The target is a TetR family transcriptional regulator C-terminal domain-containing protein from an unclassified Streptomyces.

Target sequence: MQDQRLRETHTGRVDDPREKLLAIFTAVIEETGLPTFRGCPMLNTHTEFPDPQHPANRVAVTHEQRVRQWMRDLAADARAADPEQLADDLLLVLNGVYVTATVLGPQGPAQRAGELARRLIRTACDEPGRP

Starting minibinder sequence: MLELMAESILEILKAGDFDDPVKRFVAEPLRRVIENGDDGDSAYTAITTALSLLVREERERRRQ

The two are predicted to dock like this:
């Protein structure tokens, strides 16, 4: 038997930049459900060590900048009208997931983040000519 | 997200002047998070442990 039926199991949705953006929110919501979850390690560290010359502060800031860039790149791949605005909107929602899950529990409003992100993506990518 | 956190910490460890034991004990679990795509409790713990080490090393540096 030839092995021609074995192929990459990646779906087109895995390669879709909108689905990649949404997968970030799925992953973070799952993190909030971990037994050891105590909030975002990076945001917690930045709050505790606000000195910008502290190496733990620099890690936290660098990480947030990487997340922002990652979302900007995906938003551009998705052909958002304003990729920087979509990325910043999604970053606000993402950090809200961490904070809200810490304060109100993982089963509270943080569970809404996927739906909110989907609406923001749709507005940015599917609605032409919005000021 | 835990993978990107591990990458962010590893980048700072590479830039810093840390001894080999610090790099091995902290970097190996972080590399495993990245290589395996681990997003469970062990990955979360590896990240918080790495951040705690950065804090402890800086406290020692400032004492000198």

All structures and changes in binding described here are computational predictions, not experimental observations.

The first round gives the binder phenylalanine in place of Leu2, valine in place of Ile12 and asparagine in place of Thr48. Together they are predicted to strengthen binding, and this design becomes the reference, on which later substitutions are built and judged. Phe2 keeps leucine's contacts with target Glu31, and its larger ring also reaches target Leu34. Val12 still lies against target Val59, while Asn48 stays on target Pro41 and adds a hydrogen bond to target Arg38. Either new contact could help, but their effects cannot be separated.

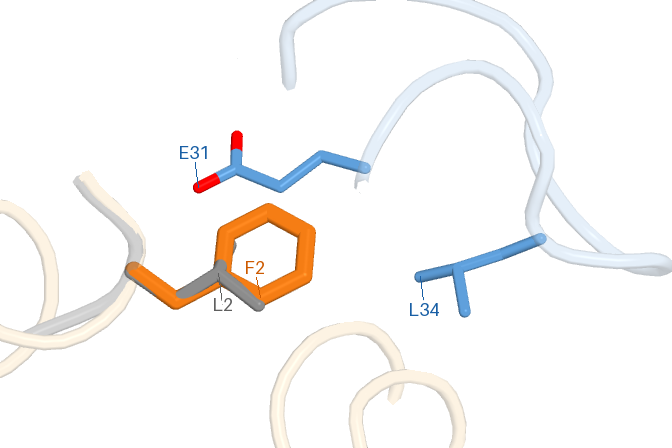
Phenylalanine in place of Leu2 beside target Glu31 and Leu34, with the old side chain gray, the new one orange and target residues blue. Throughout, dashed lines are the polar contacts of just the one model drawn; the description keeps to bonds found in a majority of the models.

Leucine in place of Val55, in the binder's third helix, is expected to reduce affinity sharply and is dropped. Valine rests against target Phe49 and His54; leucine keeps Phe49 but trades His54 for Ala56. Both are hydrophobic, so the difference probably lies in shape, with the longer side chain shifting how the binder sits.

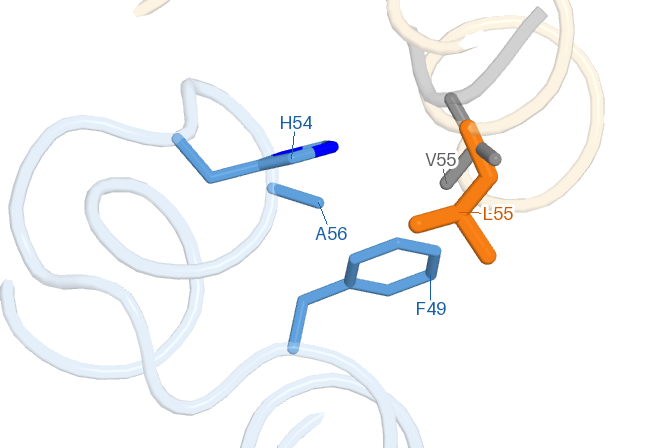
Leucine in place of Val55, with target Phe49, His54 and Ala56.

With leucine in place of Gly40, predicted binding is essentially unchanged, and the reference stands. Glycine only grazes target Leu34, whereas leucine meets target Glu30, Glu31 and Leu34. Binder Met1 meanwhile loses contact with target His63 and Trp70, which may offset the added packing.

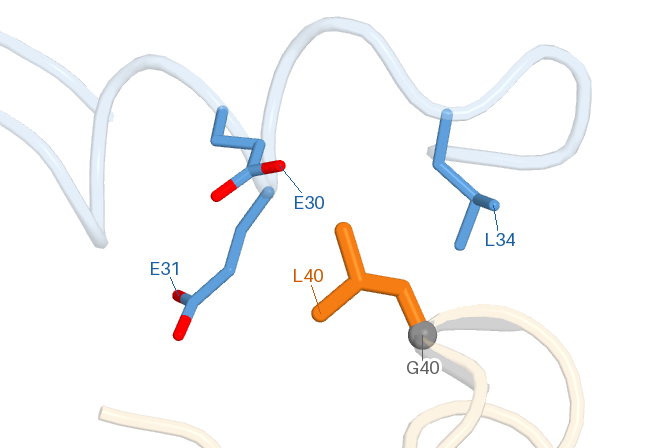
Leucine in place of Gly40, with target Glu30, Glu31 and Leu34.

Histidine in place of Met1, isoleucine in place of Leu4 and proline in place of Glu58 make a design far less likely to bind, by the model, and none is kept. In the reference, Met1 and Leu4 share a target patch of His63, Val67 and Trp70, and Glu58 lies against target His54 and Pro55. The variant has no reliable placement. Histidine may suit the patch poorly, or proline may disrupt the third helix.

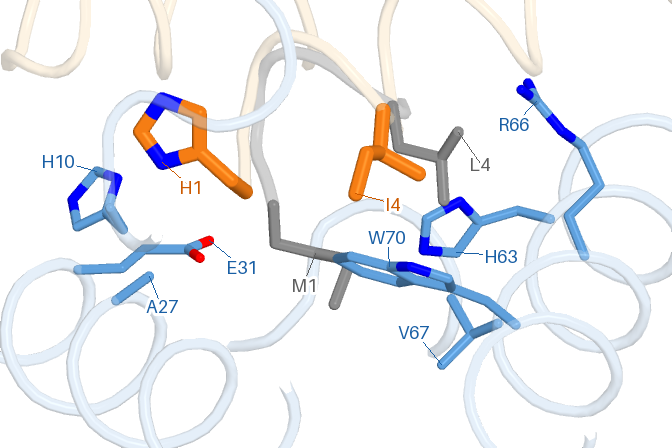
Histidine in place of Met1 and isoleucine in place of Leu4, with target His63, Val67 and Trp70.

The next round combines alanine in place of Phe25, leucine in place of Gly40 and glutamate in place of Asp41. It is expected to enhance affinity and supplies the new reference. Leu40 covers target Glu30 and Leu34, Glu41 gives up aspartate's hydrogen bond to target Thr36, and position 25 makes no lasting target contact in either form. Since Leu40 alone is neutral, the gain presumably needs at least one of its companions.

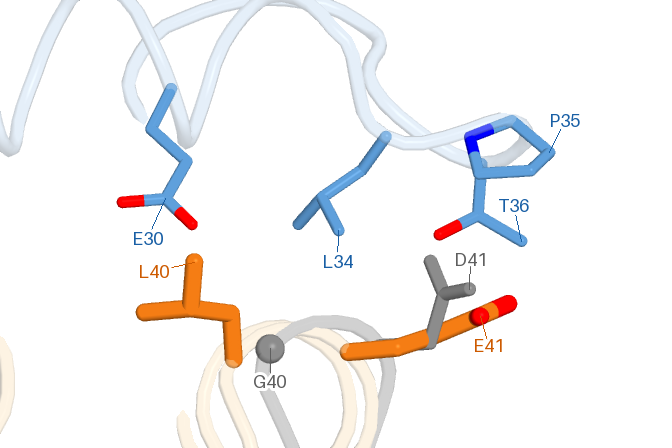
Glutamate in place of Asp41 and leucine in place of Gly40, with target Glu30, Leu34, Pro35 and Thr36.

Threonine in place of Asn48, with alanine in place of Leu54, is predicted to weaken binding greatly, so the reference holds. Asn48 hydrogen-bonds to target Arg38 and Leu54 covers target Pro55 and Ala56, but the variant cannot be positioned with confidence. The starting design forms an interface with Thr48, which makes the loss of leucine's bulk the likelier cause, though it is not tested alone.

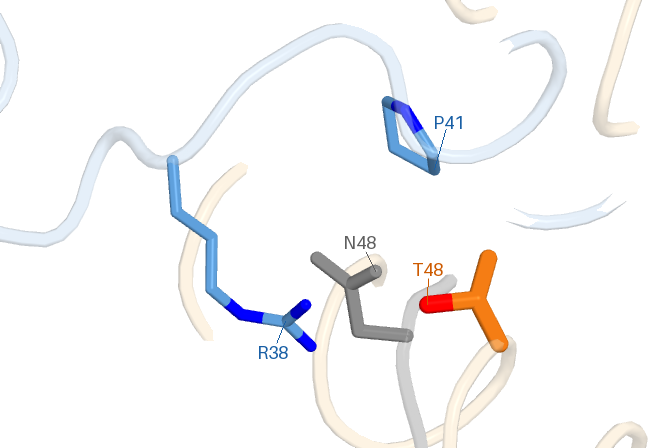
Threonine in place of Asn48, overlaid on the reference pose, with target Arg38 and Pro41.

Valine in place of Glu3 leaves expected affinity about the same and is not adopted. Neither side chain engages the target steadily from this first-helix position, which may be why removing the charge matters little.

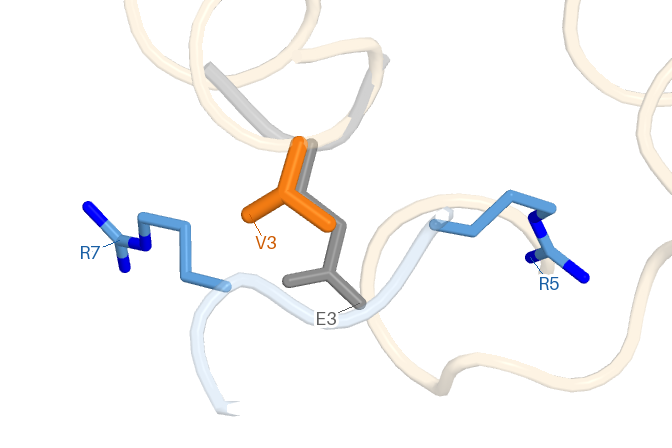
Valine in place of Glu3, with target Arg5 and Arg7.

Proline in place of Gly37 makes the design more likely to bind, by the model, and joins the reference. Neither residue has a stable target contact. Proline may stiffen this binder loop and so help position the neighboring helices. Elsewhere, binder Met1 regains contacts with target Val28 and Glu31, and binder Ser8 hydrogen-bonds to target His63, although some other packing is lost.

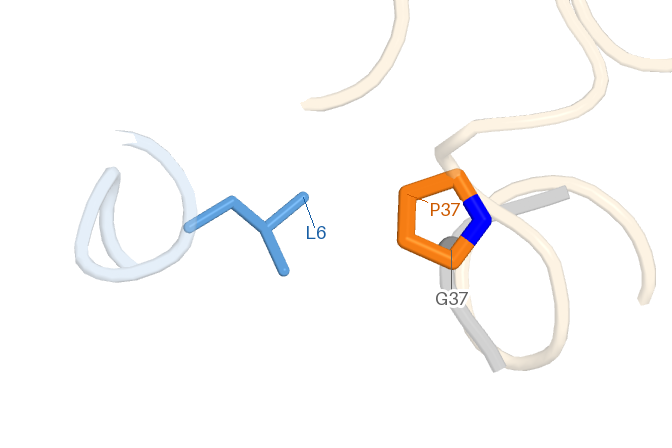
Proline in place of Gly37, with target Leu6.

Glutamate in place of Ile34, in the second helix, has little predicted effect, and isoleucine stays. Isoleucine touches target Gln2, whereas glutamate finds no steady partner, suggesting that this contact is dispensable.

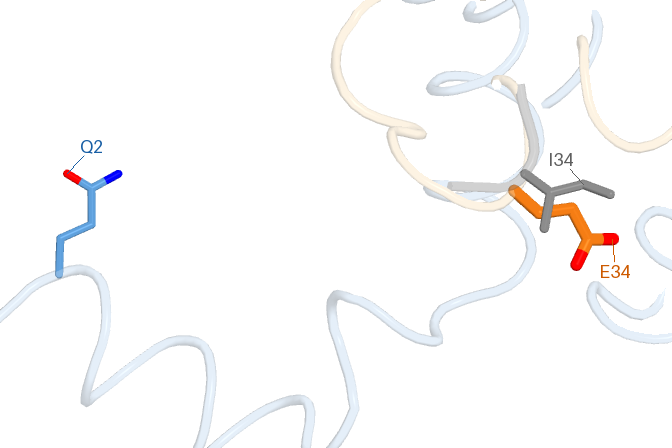
Glutamate in place of Ile34, with target Gln2.

Leucine in place of Phe2, isoleucine in place of Leu40 and asparagine in place of Ala46 leave modelled affinity level and are not carried forward. Position 2 still meets target Glu31, position 40 still meets target Glu30 and Leu34, and position 46 remains without a steady contact. The exchanged hydrophobic side chains appear to do similar work.

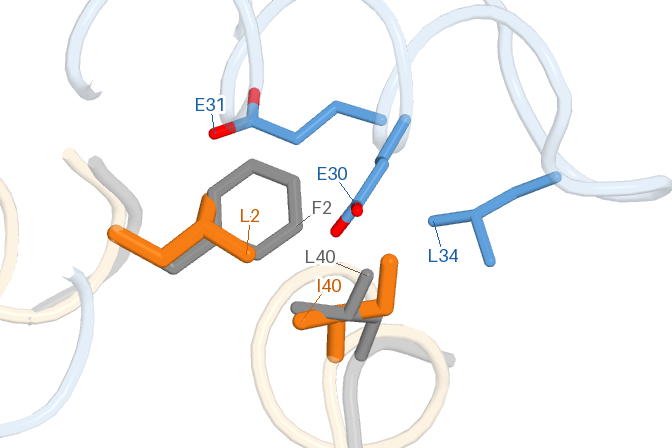
Isoleucine in place of Leu40 and leucine in place of Phe2, with target Glu30, Glu31 and Leu34.

With asparagine in place of Phe2, the design is about as likely to bind, by the model, and the reference is unchanged. A hydrogen bond to target Glu31 replaces the ring's packing against that residue. Either a polar or a nonpolar contact seems to serve here.

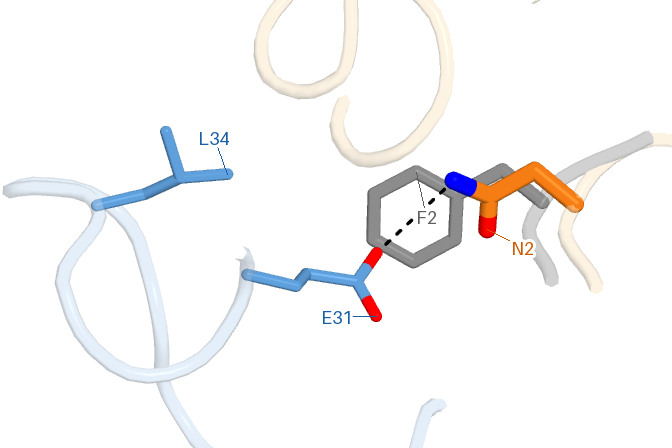
Asparagine in place of Phe2, with target Glu31 and Leu34.

Proline in place of Leu4 and threonine in place of Gly16 are together predicted to strengthen binding, and both enter the reference. Leucine's packing against target His63, Val67 and Trp70 shrinks to a glancing contact with His63, while Thr16, in a loop, just brushes target Pro55. The contacts do not explain the gain. Proline is often accommodated in the first turn of a helix, so a backbone effect is possible.

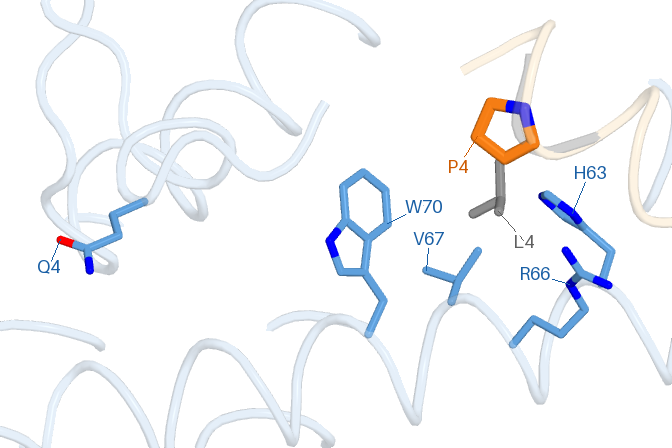
Proline in place of Leu4, with target His63, Arg66, Val67 and Trp70.

Valine in place of Ile9 and alanine in place of Leu51 are expected to reduce affinity markedly, and the pair is discarded. Val9 keeps target Val59 but no longer reaches target Met42. Ala51 loses leucine's contacts with target Pro41 and Val59 and only skims target Thr45. Shortening both side chains probably leaves the hydrophobic center of the interface underfilled.

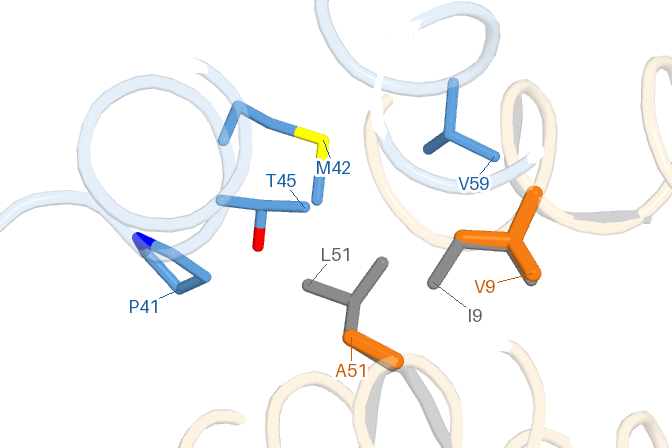
Valine in place of Ile9 and alanine in place of Leu51, with target Pro41, Met42, Thr45 and Val59.

With glutamine in place of Met1, asparagine in place of Phe18 and phenylalanine in place of Leu51, predicted binding is much weaker, and the reference stays. Met1 lies among target Val28, Glu31, Val67 and Trp70, Phe18 grazes target Pro55, and Leu51 spans target Pro41 and Val59. No dependable complex emerges for the variant. A polar amide in methionine's largely nonpolar site, or a ring crowding leucine's, could be responsible.

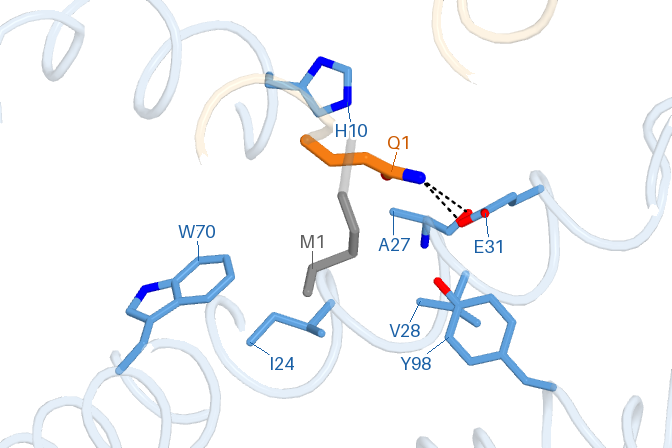
Glutamine in place of Met1, with target Ile24, Val28, Glu31 and Trp70.

Tyrosine in place of Glu58 makes no appreciable difference to expected affinity and is set aside. The ring lies against target His54 and Pro55, as glutamate does. Binder Ser8 gains a hydrogen bond to target Arg66 while binder Arg62 loses its salt bridge to target Asp51, changes that may cancel.

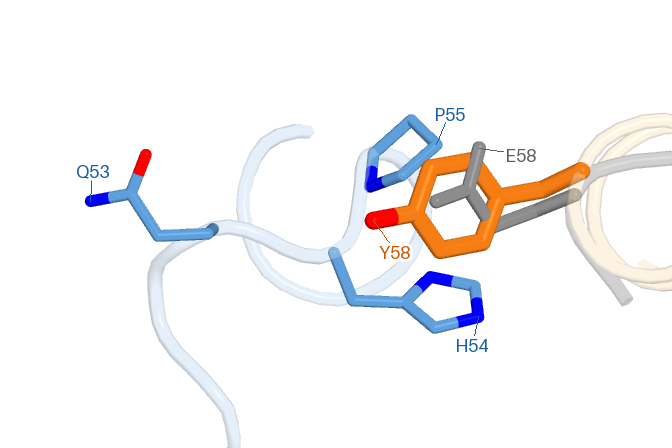
Tyrosine in place of Glu58, with target Gln53, His54 and Pro55.

A round with lysine in place of Glu7, valine in place of Leu40 and leucine in place of Tyr44 is predicted to weaken binding severely and is not kept. In the reference, Glu7 pairs with target Arg66 and Leu40 covers target Glu30 and Leu34. Tyr44 nestles among target Leu34, Phe37, Arg38 and Pro41, hydrogen-bonding to the target backbone at Arg38 and Gly39. The variant's placement is uncertain, but leucine's side chain cannot make those bonds, and lysine would probably repel Arg66.

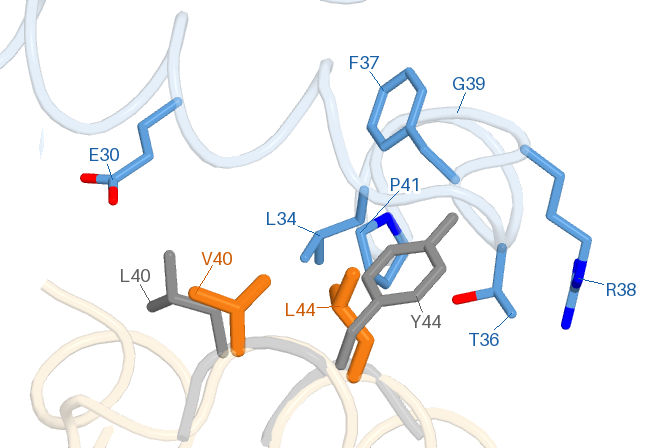
Leucine in place of Tyr44 and valine in place of Leu40, overlaid on the reference pose, with target Leu34, Phe37, Arg38, Gly39 and Pro41.

Alanine in place of Glu41, arginine in place of Thr45 and isoleucine in place of Leu54 leave computed affinity much as it is, and the reference remains. Position 41 is marginal to the interface either way, and position 45 has no steady partner. Ile54 preserves the packing against target Pro55 and Ala56, as befits a hydrophobic residue of equal size.

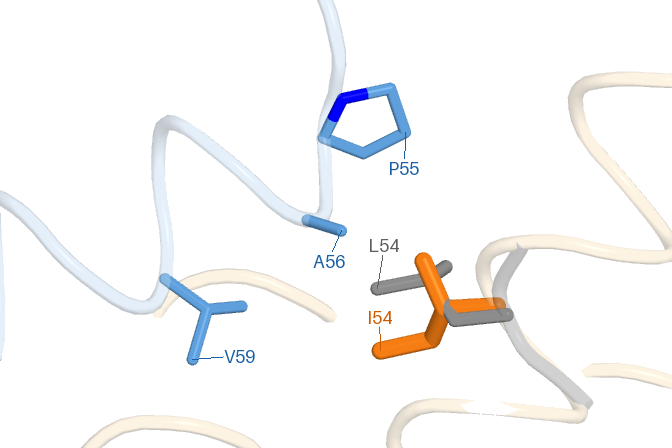
Isoleucine in place of Leu54, with target Pro55, Ala56 and Val59.

Given aspartate in place of Glu7, aspartate in place of Ile47 and tyrosine in place of Leu54, the design is much less likely to bind, by the model, and is dropped. It has no well-defined bound position, so explanations are tentative. Asp47 brings a charge to where isoleucine meets target Pro41, tyrosine may crowd target Pro55 and Ala56, and the shorter Asp7 may fall short of target Arg66.

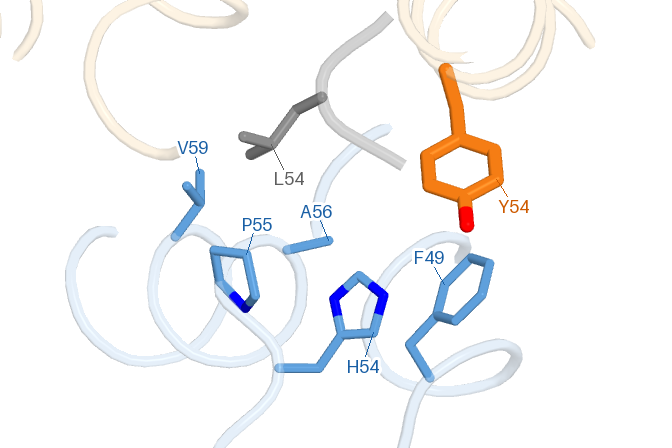
Tyrosine in place of Leu54, overlaid on the reference pose, with target Phe49, Pro55, Ala56 and Val59.

Isoleucine in place of Leu51 and lysine in place of Leu54 are expected to reduce affinity greatly, and both leucines stay. Between them they cover target Pro41, Pro55, Ala56 and Val59, whereas the variant finds no convincing fit. Lysine's charge probably suits this nonpolar surface poorly, and isoleucine's different branching may add to the mismatch.

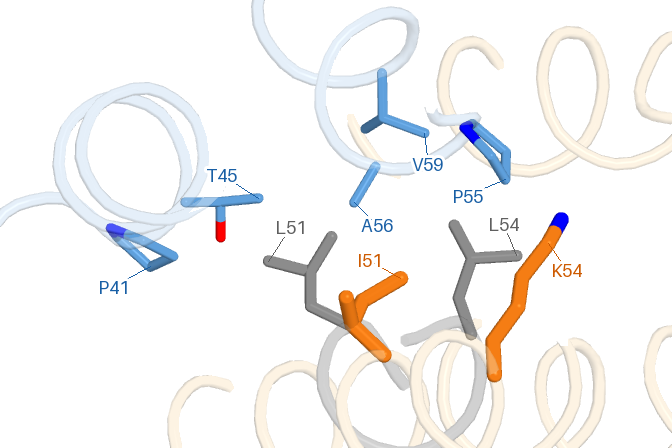
Isoleucine in place of Leu51 and lysine in place of Leu54, overlaid on the reference pose, with target Pro41, Pro55, Ala56 and Val59.

The best design is the reference from round twelve, predicted to bind far more strongly than the start. It carries Phe2, Pro4, Val12, Thr16, Ala25, Pro37, Leu40, Glu41 and Asn48.

Final sequence: MFEPMAESILEVLKATDFDDPVKRAVAEPLRRVIENPDDLESAYTAINTALSLLVREERERRRQ

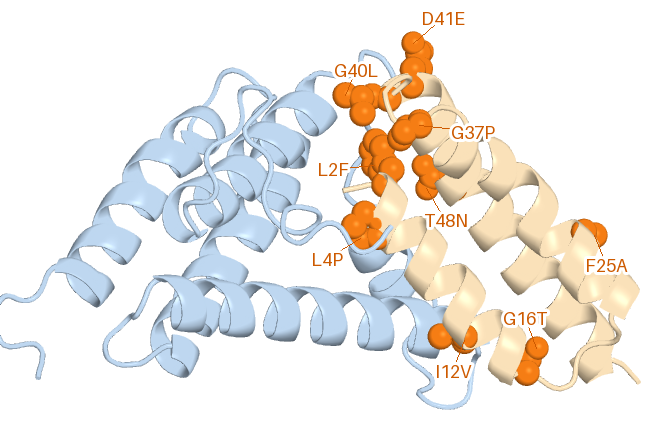
The final complex, with the target pale blue, the binder pale orange and side chains that differ from the start as orange spheres.

For this target, the predictions favor closely fitted aliphatic side chains on the binder's first and third helices. Met5, Ile9, Ile47, Leu51, Leu54 and Val55 cover a target surface that includes Pro41, Met42, Phe49, Pro55, Ala56 and Val59. Around this core, the favored binder keeps Met1 against target Val28, Val67 and Trp70, and Tyr44 for both packing and hydrogen bonds to the target backbone. Its Glu7 and Glu11 pair with target Arg66, and its Arg62 with target Asp51. Proline is favored at binder loop position 37, while positions 2, 3, 34, 40 and 58 allow some variety.

The clearest change to avoid is lengthening binder Val55 to leucine. Evidence from combined substitutions also argues against shrinking, enlarging or charging the core side chains, making position 1 polar, reversing the charge at position 7 or giving up Tyr44.